How can a helical binder grip a patch of beta strands and loops where greasy side chains lie among charged ones? It must cover the first kind without stranding the second away from water. The target here is the epsilon chain of bacterial ATP synthase. Every structure and binding outcome below is computed, not measured.

Target sequence: MSKIHIKVIQPTQIRIDKEYDHVIVPGVDGDFGISFDHTPFITKIRTGVLQLFQNNICEEYAIHDGFVTVENNVIKIVCDTIERKDEIDIVRAKASKERAEKRLKSSKENINFRRAEASLKKALVRLELNSK

Starting binder, 93 residues: HMSREEKIEELKRRIEKAKAAIESVRESLREQKAKIRELEEELAEVEGEDSEEAERLRTLIRDHKRFYELIMEVLEKAKASLVRLKERLAAAQ

Backbone model:
């Protein structure tokens, strides 16, 4: 069996603990794929879509900030938030987008601007994933 | 097959990425520690008055402390990886 083991760990739970054929991770330097016998690897995850492939079926999750380690066919992802497509509340995501856009237009401080930008990226990924 | 010069340049790129990852992990650790302090302050405010809320907060604190330790493990792995990359670069030069 040429499967890889994925563990996605949040503060309060292990969200995913399952084997897959292939995974595409939204890394800070671009999306990258992980299959059986991938070399050891550690990187930061950007806000984006995590794709998990099993038996030609793709499961998609919106994931925000985190880290991935790959070693011995085990992929460990530590992140604060991750949401399956059917868990996304589209109304709240649109409201979050509008709030973030207002803050970006009015922000005068780097820290507030960066927080607003991160919130906007998170909202946009949620909306994009839900519209599929 | 990569040339020696291409291998050196890739090792240099991986080293810079590893350094950036280490700094990101350190920032995440600081954020998690601040979150734990915030939860501990909330617990102090309700302890003795709302036993259900106090127990919920104790569980959250325990969970975030365990998460902090997992991020510490990521930091240690990233630091070890950086050392190995620097050794490979030195050997290739």
């Amino acid at each position: 069996m040429s499967k890889i083991h994925i563990k996605v760990i949040q503060p309060t739970q292990i969200r995913i603990d399952k084997e897959y054929d292939h995974v595409i991770v939204p890394g800070v330097d671009g999306d990258f794929g992980i299959s059986f016998d991938h070399t050891p690897f550690i990187t930061k995850i950007r806000t984006g879509v995590l794709q998990l492939f099993q038996n030609n079926i793709c499961e998609e999750y919106a994931i925000h900030d985190g880290f991935v380690t790959v070693e011995n066919n085990v992929i460990k992802i530590v992140c604060d938030t991750i949401e399956r497509k059917d868990e996304i509340d589209i109304v709240r995501a649109k409201a979050s987008k509008e709030r973030a856009e207002k803050r970006l237009k009015s922000s005068k401080e780097n820290i507030n601007f960066r927080r607003a930008e991160a919130s906007l990226k998170k909202a946009l990924v949620r909306l994009e994933l839900n519209s599929k | 097959h990569m040339s020696r010069e291409e291998k050196i340049e890739e090792l240099k790129r991986r080293i810079e990425k590893a350094k950036a990852a280490i700094e990101s992990v350190r920032e995440s650790l600081r954020e998690q520690k601040a979150k734990i302090r915030e939860l501990e302050e909330e617990l102090a405010e309700v302890e003795g008055e709302d036993s259900e809320e106090a127990e919920r907060l104790r569980t959250l604190i325990r969970d975030h402390k365990r998460f902090y330790e997992l991020i510490m493990e990521v930091l240690e792995k990233a630091k070890a990886s950086l050392v190995r990359l620097k050794e490979r670069l030195a050997a290739a030069q």

Each mutant is built on and compared with the incumbent, the best design so far. All mutations are in the binder.

## Mutant 1

On helix 2, E73 grazes target K76, while K77 lies near that lysine and pairs with target E71. Does E73->K with K77->V improve predicted binding?

No, it is a large regression, with no reliable docking. Removing a salt bridge and placing a positive charge beside target K76 could both hurt.

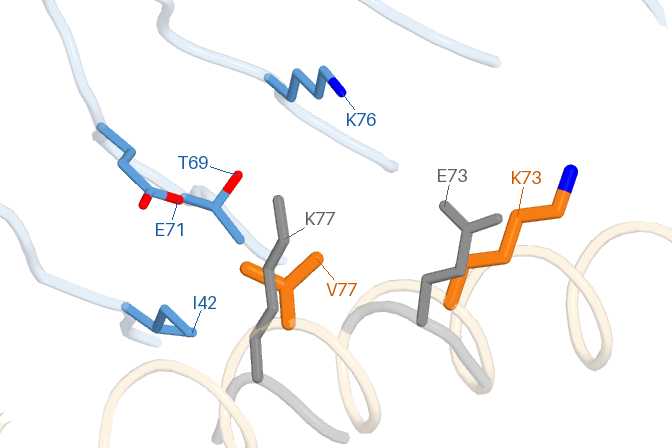
K77->V and E73->K near target E71 and K76, with old side chains gray, new ones orange and target residues blue. Here and below, any dashes link polar atoms that lie close in one sampled model; the text goes by what most predictions agree on, which may be fewer bonds.

## Mutant 2

Binder V25, on helix 1, touches target F67. On helix 2, binder F67 covers target Q10, P11, V78 and C79, and A78 meets target I42. What is the predicted effect of V25->S, F67->Y, E73->K and A78->K?

Strongly negative. No convincing complex forms, perhaps because three nonpolar contacts become more polar at once.

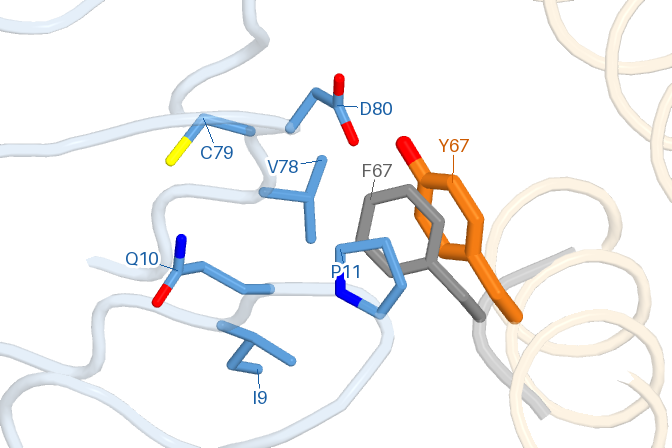
F67->Y laid onto the incumbent's pose, near target P11, V78 and C79.

## Mutant 3

D63, on helix 2, rests against target T12, and A78 against target I42. Would D63->F with A78->W change predicted binding?

Yes, it becomes far weaker, and the binder's placement is uncertain. The large rings may not fit, though neither is tested alone.

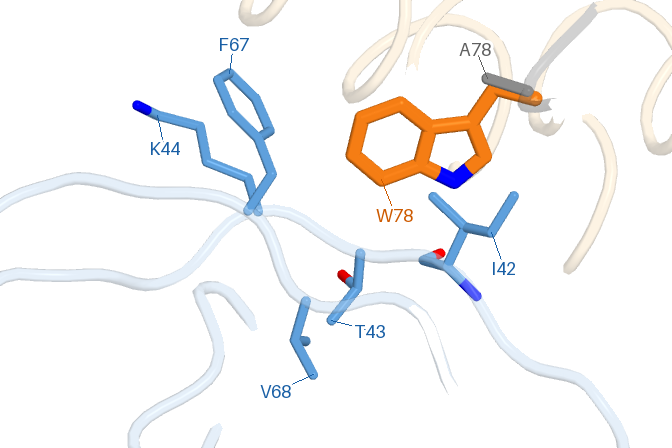
A78->W laid onto the incumbent's pose, near target I42 and F67.

## Mutant 4

Is D63->E, beside target T12, together with E73->P, near target K76, bad news for modelled binding?

Yes, very bad, leaving no dependable pose. Proline lacks the backbone NH that a helix needs, making it the likelier culprit.

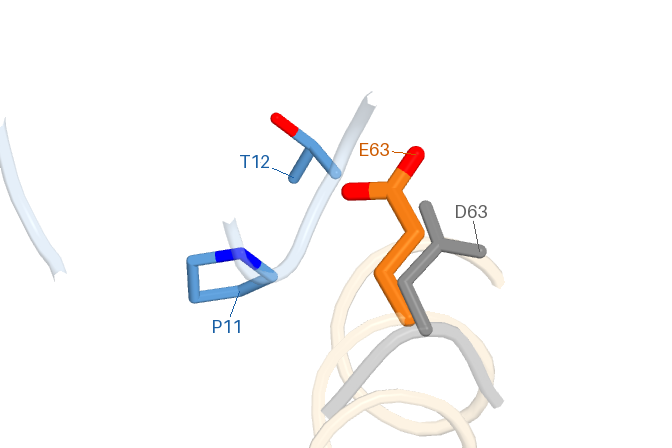
D63->E laid onto the incumbent's pose, beside target P11 and T12.

## Mutant 5

S24, on helix 1, touches target K44 and F67, while I71, on helix 2, has no lasting contact. Can S24->D with I71->L be regarded as beneficial?

Yes, the predicted gain is large, and this mutant becomes the incumbent. D24 keeps serine's contacts, and L71 reaches target F67. An acid near target K44 may help, although no salt bridge appears in this model, and the credit cannot be divided.

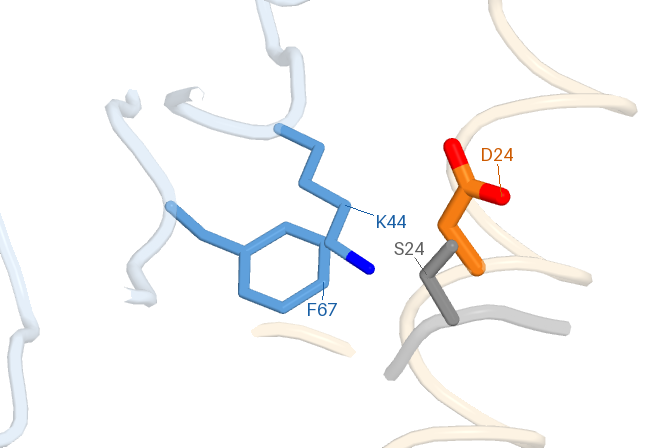
S24->D beside target K44 and F67.

## Mutant 6

V25 leans on target F67, and D63 now only brushes target P11 and T12. Does V25->I with D63->S improve modelled binding?

No, it regresses sharply, with no trustworthy docking. The earlier contacts do not explain why such modest changes cost so much.

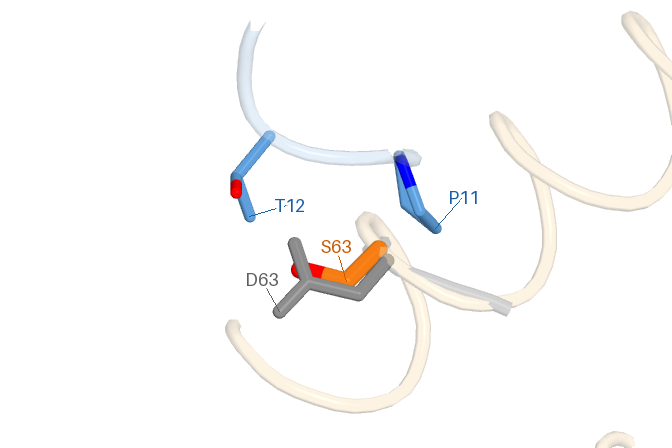
D63->S laid onto the incumbent's pose, beside target P11 and T12.

## Mutant 7

V25 touches target F67, whereas S81, on helix 2, has no steady partner. What is the computed effect of V25->M with S81->V?

Strongly negative. M25 adds target I42 and V81 reaches target P40, but binder V74 loses target F67. The new contacts may come at the expense of central packing.

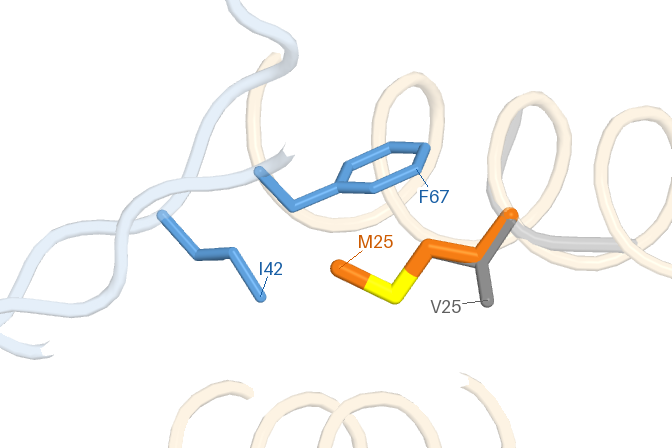
V25->M beside target I42 and F67.

## Mutant 8

A21, on helix 1, touches target I42, and binder F67 covers target P11, V78, C79 and D80. Would A21->Y with F67->Y alter expected binding?

Yes, it is weaker. Y21 spreads over target I42, T43, K44 and F67, and Y67 hydrogen-bonds to the backbone of target C79. These gains may not repay the cost of taking hydroxyl groups out of water.

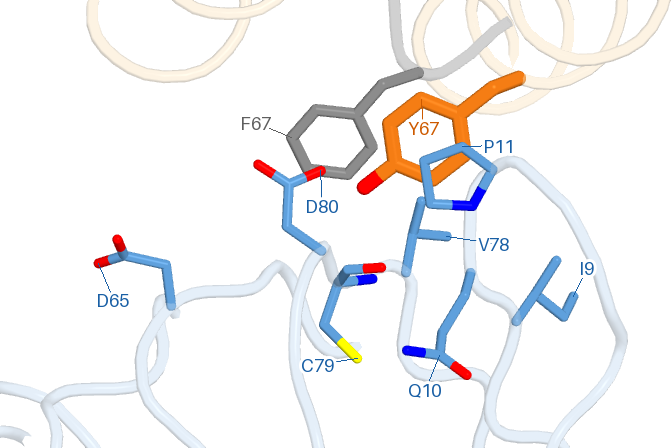
F67->Y among target Q10, P11, V78 and C79.

## Mutant 9

A21 meets target I42, and R84, on helix 2, forms a salt bridge with target E71. Is A21->Y with R84->W bad news for predicted binding?

Yes, very bad. Y21 makes the same contacts as before, but W84 finds no steady partner. The lost charge pair plausibly contributes.

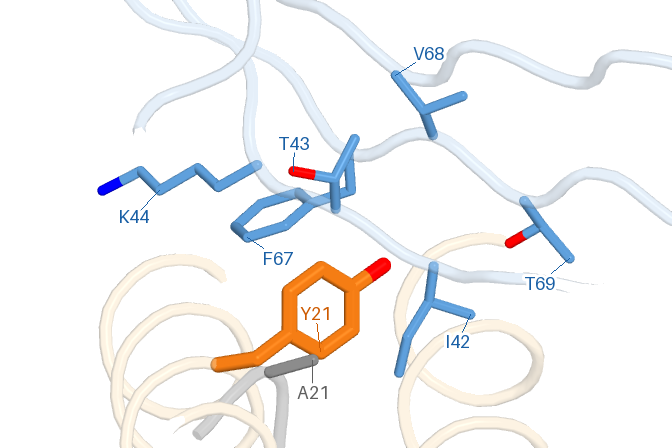
A21->Y beside target I42, T43, K44 and F67.

## Mutant 10

Binder V25, S28 and L71 all touch target F67, while K77 meets target T69 and pairs with target E71. Can V25->W, S28->W, L71->F and K77->S be considered beneficial?

No, they are predicted to be detrimental. The binder shifts, all three new rings reach target V78, and binder F67 loses target C79 and D80. S77 cannot keep the salt bridge. The added bulk probably displaces the helices.

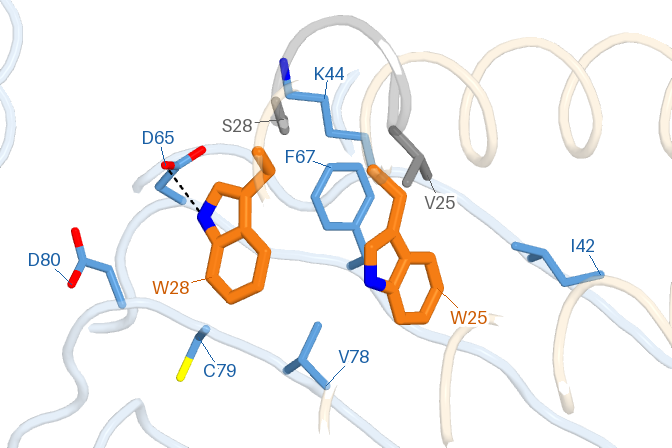
S28->W and V25->W near target F67, V78 and C79.

## Mutant 11

D63 lightly touches target P11 and T12, and A78 skims target I42. Does D63->R with A78->F improve predicted binding?

No, it is about the same, and the incumbent stays. R63 hydrogen-bonds to the backbone of target T12, and F78 covers target I42, T43 and F67. Losses elsewhere, including binder S28's contact with target F67, may cancel these gains.

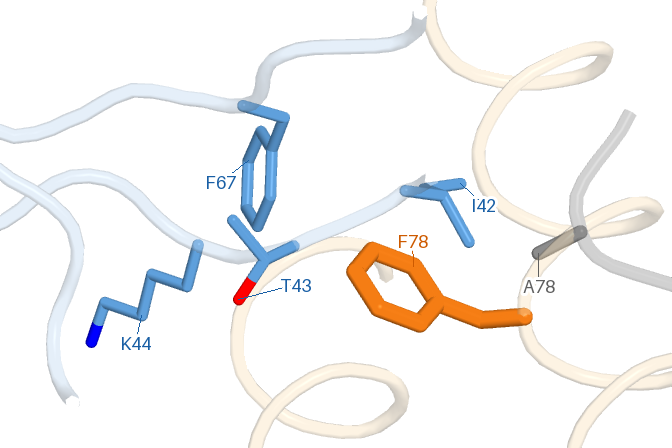
A78->F against target I42, T43 and F67.

## Mutant 12

A21 touches target I42, and D63 sits at the fringe of target P11 and T12. What is the modelled effect of A21->L with D63->K?

Positive, and both mutations carry forward. L21 reaches the same four target residues as tyrosine did, perhaps fitting better with less bulk and no hydroxyl. K63 donates a hydrogen bond to the backbone of target T12, which a carboxylate cannot do. Binder D24 also pairs with target K44, though it does so in several rejected mutants too.

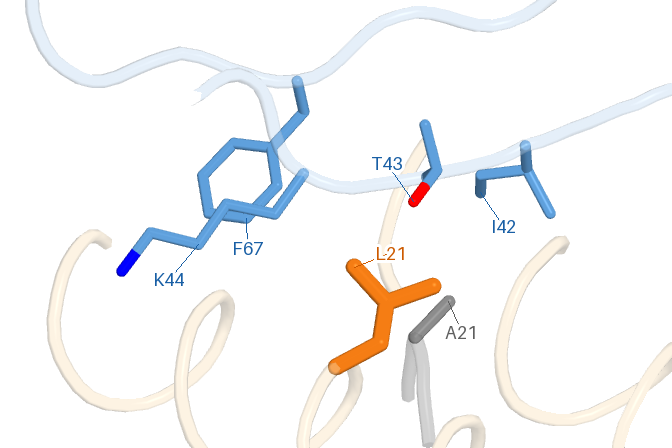
A21->L against target I42, T43, K44 and F67.

## Mutant 13

H64, on helix 2, rests on target P11, and K77 pairs with target E71. Would H64->F with K77->R change expected binding?

No, essentially not, so neither is kept. F64 adds target T12, while R77 retains the salt bridge and touches target T69. Each seems to do much the same job as its predecessor.

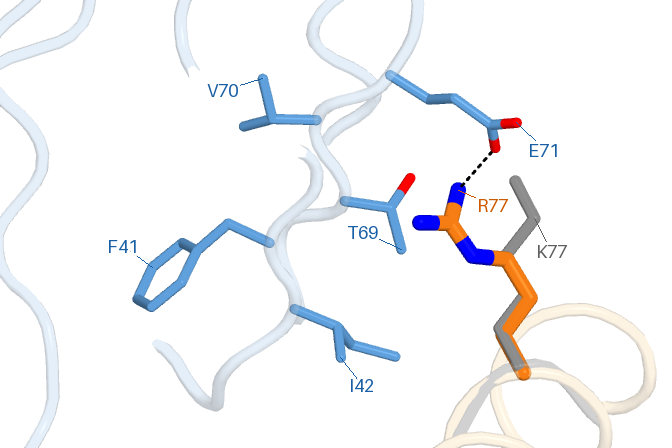
K77->R beside target T69 and E71.

## Mutant 14

Binder V25 and V74 touch target F67. Binder L70 meets target I9 and V78, and binder F67 covers those two plus Q10, P11 and C79. Are V25->L, F67->Q, L70->T and V74->I bad news for computed binding?

Yes, very bad. Q67 hydrogen-bonds to the backbones of target I9 and C79 but covers less, and T70 hardly reaches target V78. L25 stays on target F67, while I74 moves to target T69 and V78. Lost hydrophobic packing probably outweighs the new bonds.

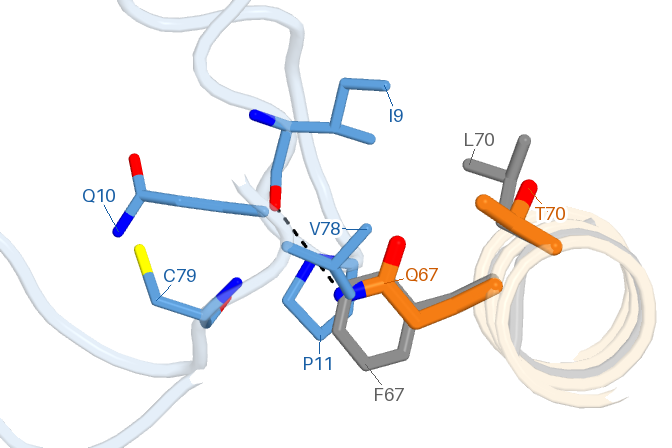
F67->Q and L70->T near target I9, P11, V78 and C79.

## Mutant 15

Q32, on helix 1, grazes target P11, and L71 touches target F67. E38, on helix 1, and E49, in a loop, have no stable target contacts. Can Q32->Y, E38->S, E49->V and L71->N be regarded as beneficial?

Yes, binding is predicted to improve, and all four enter the incumbent. Y32 hydrogen-bonds to target D80, a plausible source of the gain. S38 and V49 stay clear of the target, and N71 only skims target F67 and V78, so leucine appears dispensable there.

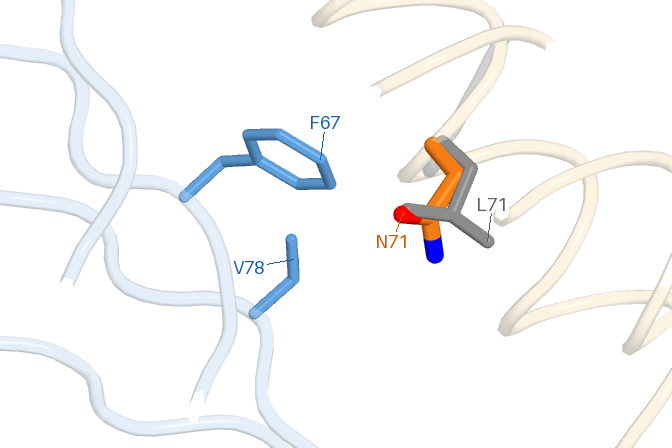
L71->N near target F67 and V78.

## Mutant 16

On helix 1, K17 pairs with target D29, while D24 pairs with target K44 and touches target F67. Does K17->N with D24->I improve predicted binding?

No, it is a large regression, without a credible pose. Removing two salt bridges together is the likely cause.

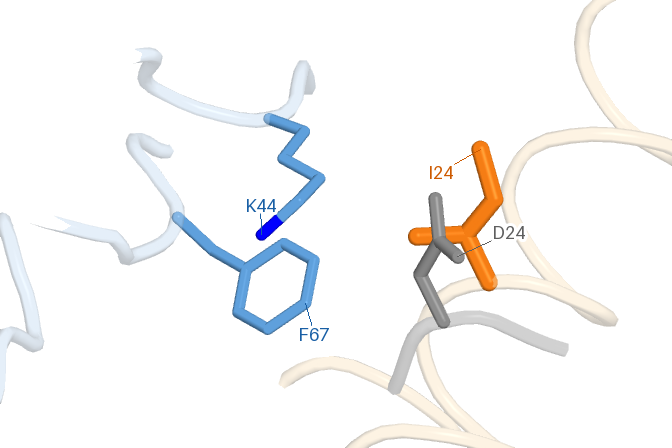
D24->I beside target K44 and F67.

## What the target favors

The best design is mutant 15, predicted to bind far better than the start, with a confidently modelled interface. It carries A21->L, S24->D, Q32->Y, E38->S, E49->V, D63->K and I71->N.

Final sequence: HMSREEKIEELKRRIEKAKALIEDVRESLREYKAKIRSLEEELAEVEGVDSEEAERLRTLIRKHKRFYELNMEVLEKAKASLVRLKERLAAAQ

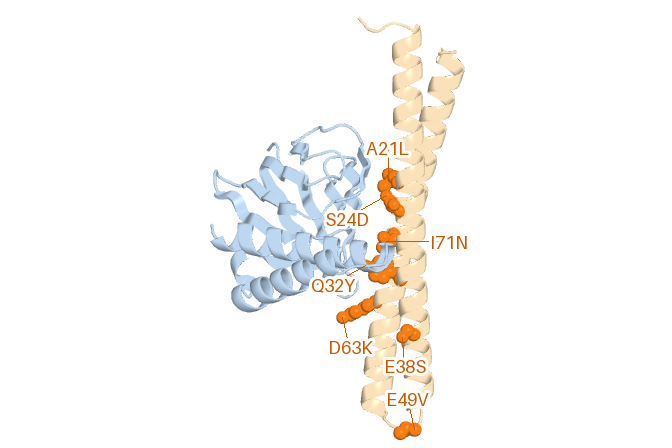
The final complex, with the target pale blue, the binder pale orange and side chains that differ from the start as orange spheres.

Since mutations always come in groups, preferences at single positions are inferences. The predictions favor a closely fitted, largely nonpolar center. Binder L21, V25, S28 and V74 surround target F67, with L21 also covering target I42. Binder F67 and L70 meet target I9, with the ring extending over target P11, V78 and C79.

Around that center, they favor matched charges: binder K17 with target D29, an acid at binder 24 with target K44, and lysine or arginine at binder 77 with target E71. Hydrogen-bond donors appear to suit the edges, with binder K63 reaching the backbone of target T12 and binder Y32 reaching target D80.

The predictions discourage combinations that remove salt bridges, put proline in helix 2, make binder 67 or 70 more polar, or crowd the center with large rings. Every mutant that replaces binder V25 also fares worse. Extra contacts alone are a poor guide to predicted binding.